# Reading an antibody interface on a Bowdeniella OB domain

A histidine sits in a loop of the target, flanked by a proline and an arginine on one side and a nearby glutamate on the other. This patch belongs to an OB domain-containing protein from Bowdeniella, and our binder is an antibody Fv.

Target sequence: MATSTQHGLPIAEVHPRMRARVAGRVSAVTYRPESRNPQLRARLTDSSGSLDLVFHGRREIAGITPGRHLIATGTVYEENGDIVIFDPEYRLLPSGSLDL

Starting design: VH: DVQLQESGPSLVKPSQTLSLTCSVTGDLGSSKILSWIRKFPGNRLEYMGYVTLSGYTRYNPSLKSRISITRDTSKNQYYLDLNSVTTEDTATYYCANRYLSYWGQGTLVTVSA VL: DIVLTQSPATLSVTPGNSVSLSCRASQSVDEFLHWYQQKSHESPRLLIKFASTLVSGIPSRFSGSGSGTDFTLSINSVETEDFGMYFCQQHRKVLRTFGGGTKLEIK

None of these binders has been made or assayed, so every structure and binding effect is a computed prediction.

Antibody residues carry VH or VL and are numbered sequentially along each chain; residues without a prefix are the target's. At the start, VL surrounds H15, R17 and M18, while VH covers P10, the helical A12 and E13, and the loop holding S47 and S48. Each step is compared with the parent, the best design so far.

## Step 1: VH R58E

Would you keep the VH R58E variant or drop it? Prediction: drop it; binding suffers.

VH R58, in CDR-H2, forms a salt bridge with E13. The glutamate only grazes E13, and placing like charges together probably adds to the loss.

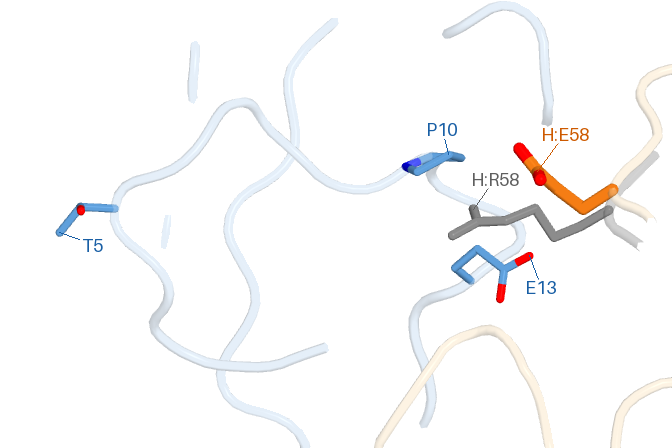
VH R58E near T5, P10 and E13, with the old side chain gray, the new one orange and target residues blue. These views use one predicted model apiece and draw its polar contacts as dashes; the text goes by what most predictions agree on, which may be fewer bonds.

## Step 2: VL H91F

Does binding survive VL H91F intact? Prediction: yes, and it improves.

Both residues at this CDR-L3 position lie against H15 and hydrogen-bond to it through their own backbone. The contacts alone don't explain the gain, though a nonpolar ring may be easier to bury. This variant becomes the parent.

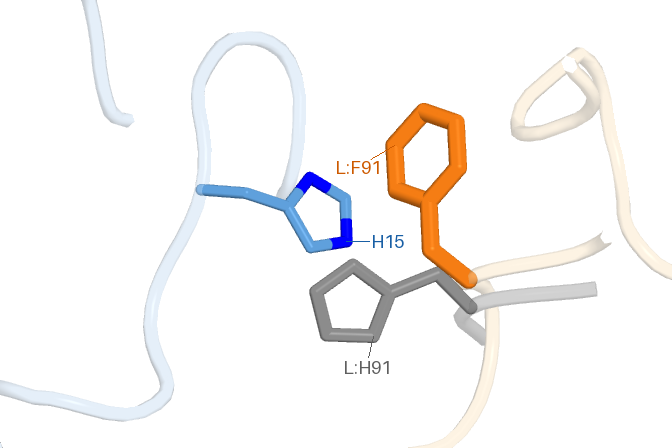
VL H91F beside H15.

## Step 3: VH Y50N/Y99R

What does VH Y50N/Y99R do to the strength of the complex? Prediction: it weakens it greatly.

In the parent, VH Y50 of CDR-H2 covers A12 and E13 and hydrogen-bonds to E13, while VH Y99 of CDR-H3 rests on P16. The variant cannot be placed reliably on the target. Losing both rings plausibly removes much support, but we cannot divide the blame. The parent stays.

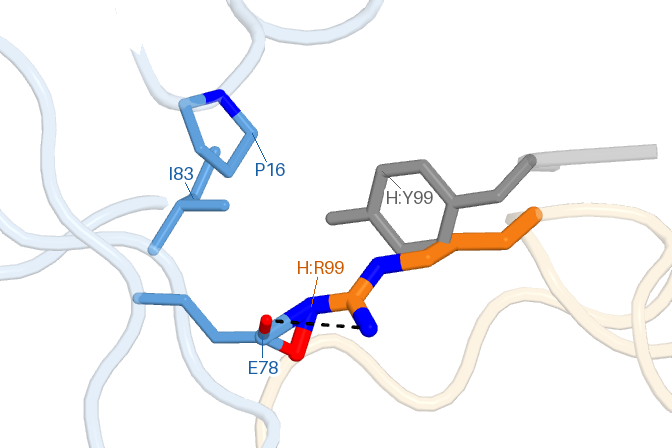
VH Y99R with P16, E78 and I83.

## Step 4: VL F32Y

Does VL F32Y impair binding to the target? Prediction: yes, severely.

VL F32, in CDR-L1, nestles against H15, R17 and M18. Tyrosine merely brushes R17 and M18, suggesting that its hydroxyl fits poorly and displaces the ring. We keep phenylalanine.

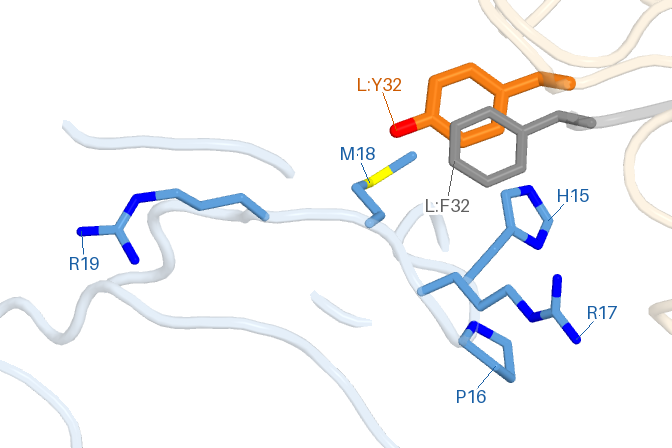
VL F32Y beside the stretch from H15 to R19.

## Step 5: VH T52S

Should we keep VH T52S or drop it? Prediction: keep it; binding improves.

The CDR-H2 threonine hardly reaches A12 and S48, whereas serine hydrogen-bonds to the S48 backbone. VH R98 also gains a hydrogen bond to the I11 backbone. Shedding a methyl group may let the hydroxyl turn toward its partner. The parent now carries VL H91F and VH T52S.

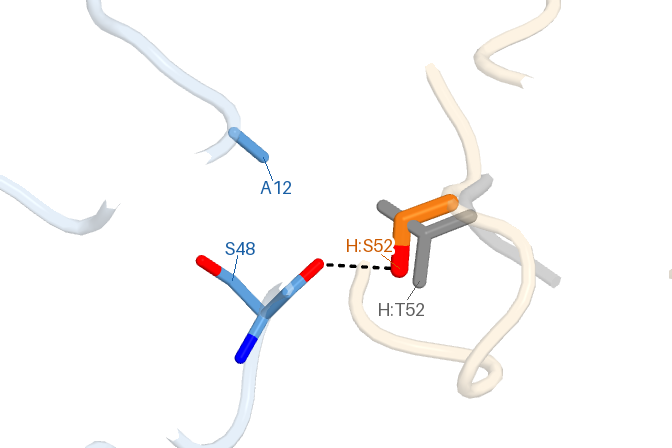
VH T52S with A12 and S48.

## Step 6: VL F50T

Does binding come through VL F50T intact? Prediction: no, it weakens sharply.

VL F50, in CDR-L2, lies across P16 and R17. Threonine retains only R17, and VL T53 loses its hydrogen bond to that arginine. The broad ring probably both covers the proline and steadies R17, so it stays.

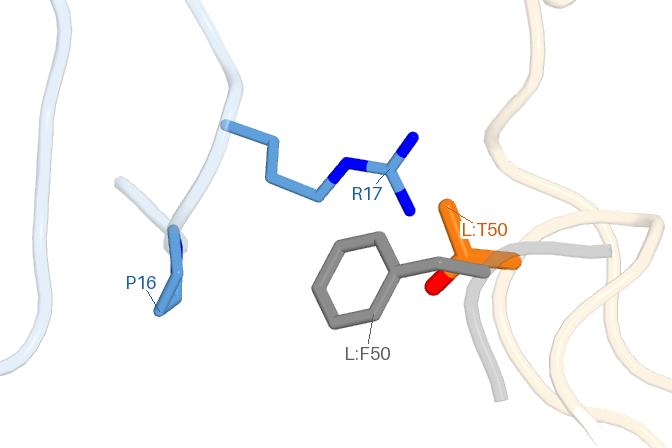
VL F50T with P16 and R17.

## Step 7: VH R58F

What does VH R58F do to the strength of the complex? Prediction: it weakens it.

The salt bridge to E13 disappears, and phenylalanine finds no lasting contact. Since a neutral ring and an acid both fall short, the positive charge itself seems useful. Arginine remains.

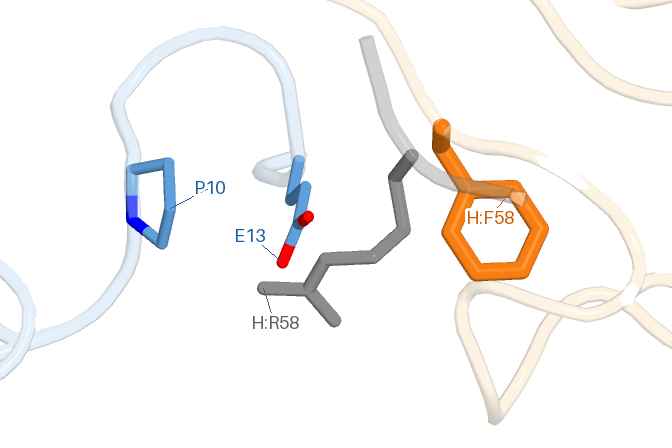
VH R58F near P10 and E13.

## Step 8: VL E31Q/F32K

Does VL E31Q/F32K impair binding? Prediction: yes, by a wide margin.

VL E31 pairs with R17 in a salt bridge, but glutamine holds no steady contact. Lysine keeps H15 while giving up the ring's contacts with R17 and M18, and VH R98 loses its bond to I11. Both substitutions make CDR-L1 more positive beside an arginine, a likely liability, though their effects cannot be separated. The parent is unchanged.

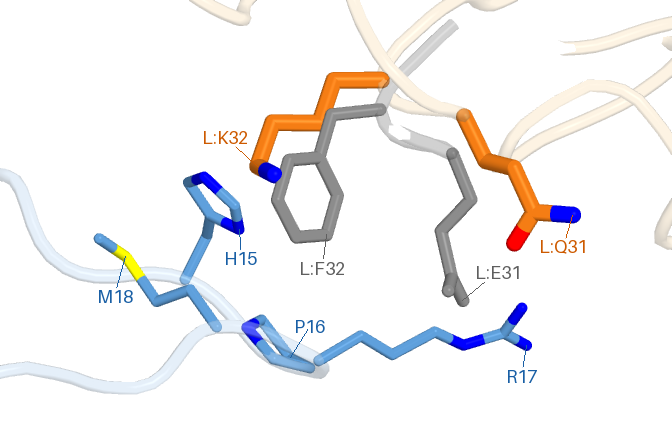
VL E31Q/F32K facing H15, P16, R17 and M18.

## Step 9: VL F91H

Would you keep VL F91H or drop it? Prediction: drop it; binding suffers.

Histidine, like phenylalanine, touches and hydrogen-bonds to H15, but the surroundings shift. VL F32 loses H15, VL F50 gains it, and VH Y99 picks up H15 and E78. These new contacts apparently don't compensate, in agreement with step 2.

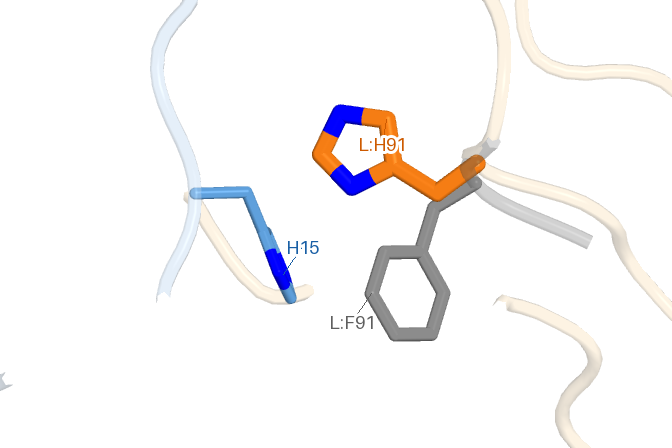
VL F91H beside H15.

## Step 10: VH Y56I

Does binding survive VH Y56I intact? Prediction: no, it weakens drastically.

VH Y56, in CDR-H2, spans P10, S47 and S48. With isoleucine, the complex has no trustworthy arrangement. A short, branched side chain probably cannot bridge these loops as a flat ring does, so tyrosine stays.

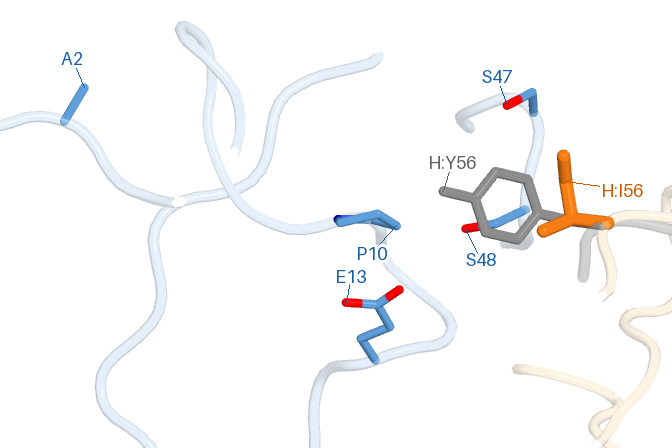
VH Y56I among A2, P10, E13, S47 and S48.

## Step 11: VH S30A/S31G

What does VH S30A/S31G do to the strength of the complex? Prediction: it strengthens it.

In CDR-H1, VH S30 hydrogen-bonds to the G81 backbone; alanine trades that bond for nonpolar contact with I83. VH S31 skims the target's S50, while glycine makes no persistent contact. VH Y99 gains a hydrogen bond to E78. Smaller residues may let the loops settle differently, but neither substitution can take sole credit. Both join the parent.

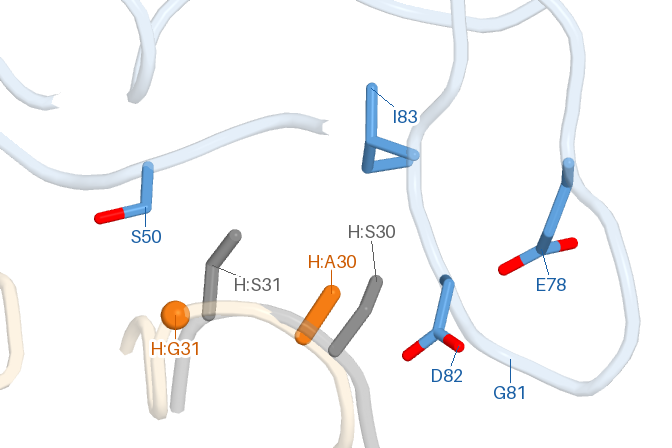
VH S30A/S31G near the target's S50, E78, G81, D82 and I83.

## Step 12: VH S52T/VL F91H

Does VH S52T/VL F91H impair binding? Prediction: yes, heavily.

Threonine forfeits the serine's bond to the S48 backbone and only brushes A12 and S48, while histidine preserves the H15 contacts. VH A30 also leaves I83, and VH Y99 loses its bond to E78. Each restored residue was less favorable in an earlier single comparison, so both probably contribute. The parent stands.

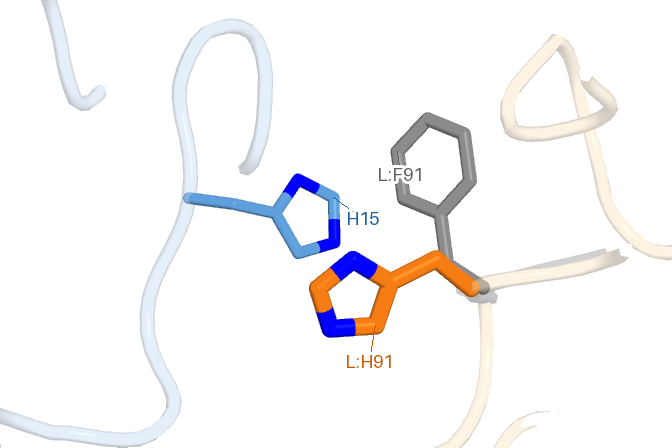
VL F91H with H15.

## Step 13: VH G31S/VL F91H

Do we keep VH G31S/VL F91H or drop it? Prediction: drop it; binding suffers badly.

Serine regains a glancing contact with the target's S50 that glycine lacks, and histidine keeps the H15 contacts, but the bond from VH Y99 to E78 goes. The loss exceeds that of VL F91H alone, hinting that glycine helps, although step 9 used a different parent.

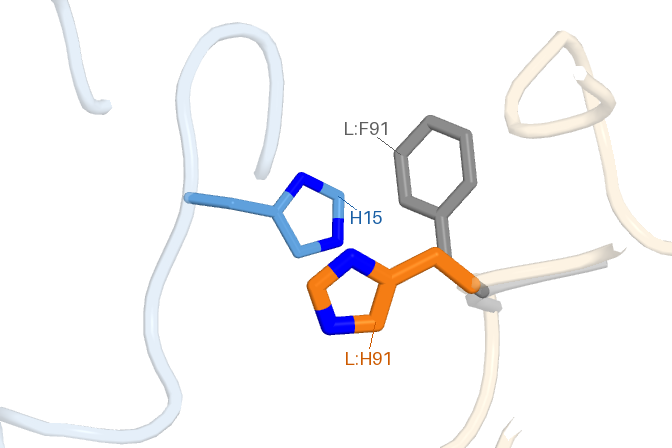
VL F91H next to H15.

## Step 14: VL F32D

Does binding survive VL F32D intact? Prediction: no, it weakens.

Aspartate hydrogen-bonds to H15 but abandons the ring's packing against H15, R17 and M18. Also lost are the VL E31 salt bridge to R17, the VL F91 backbone bond to H15 and the VH Y99 bond to E78. Together with the tyrosine and lysine variants, this suggests a preference for a nonpolar ring. We retain the parent.

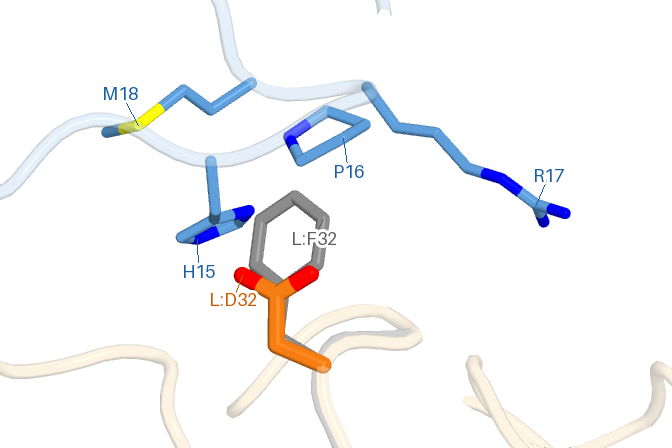
VL F32D facing H15, P16, R17 and M18.

## Step 15: VH Y50R

What does VH Y50R do to the strength of the complex? Prediction: it weakens it greatly.

Arginine might seem a natural partner for E13, yet it bonds to the A12 backbone instead, losing the tyrosine's packing and its E13 hydrogen bond. VH Y56 shifts from S47 toward A12 and E13, and VH S54 gains a bond to the S48 backbone. The bonds from VH R98 to I11 and VH Y99 to E78 vanish. Tyrosine appears to organize this region, and it stays.

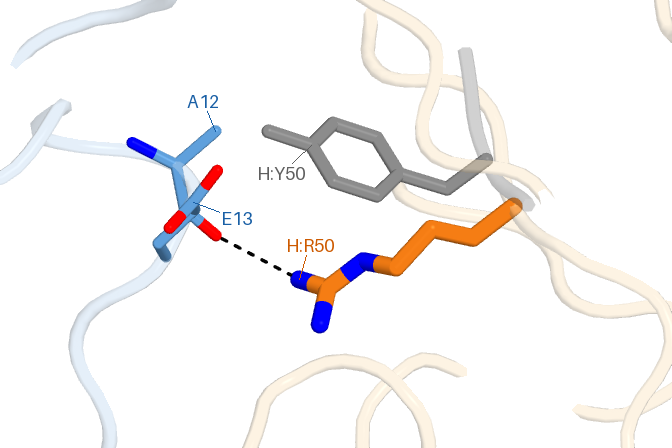
VH Y50R with A12 and E13.

## What this target wants from a binder

The best design comes from step 11 and combines VH S30A/S31G/T52S with VL H91F. It is predicted to bind far better than the starting design, with a confidently modelled interface.

Final design: VH: DVQLQESGPSLVKPSQTLSLTCSVTGDLGAGKILSWIRKFPGNRLEYMGYVSLSGYTRYNPSLKSRISITRDTSKNQYYLDLNSVTTEDTATYYCANRYLSYWGQGTLVTVSA VL: DIVLTQSPATLSVTPGNSVSLSCRASQSVDEFLHWYQQKSHESPRLLIKFASTLVSGIPSRFSGSGSGTDFTLSINSVETEDFGMYFCQQFRKVLRTFGGGTKLEIK

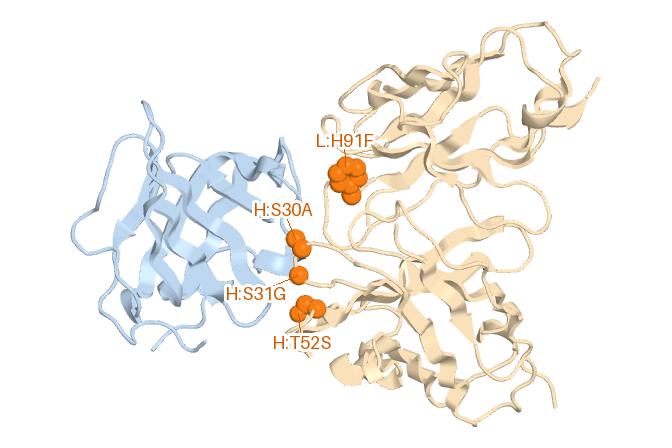
The final complex, with the target pale blue, the binder pale orange and side chains that differ from the start as orange spheres.

The predictions favor aromatic rings around H15 to M18, with phenylalanine at VL 32, 50 and 91. They also favor tyrosine at VH 50, against A12 and E13, and at VH 56, across P10, S47 and S48.

Charge pairing supports this core. VH R58 is preferred opposite E13, and VL E31 meets R17, though it was never changed alone. VH R98, never varied, bonds to the backbone of I11, A12 and V14, while VH Y99, changed only in a pair, touches H15, P16 and E78.

Small residues are favored elsewhere: serine at VH 52 for the S48 backbone, and alanine and glycine together at VH 30 and 31, with the alanine against I83.

The predictions argue against shrinking the key rings, adding polarity at VL 32 or 91, and removing the positive charge at VH 58. They also caution against trading a well-fitted ring for a charge simply because an opposite charge lies nearby.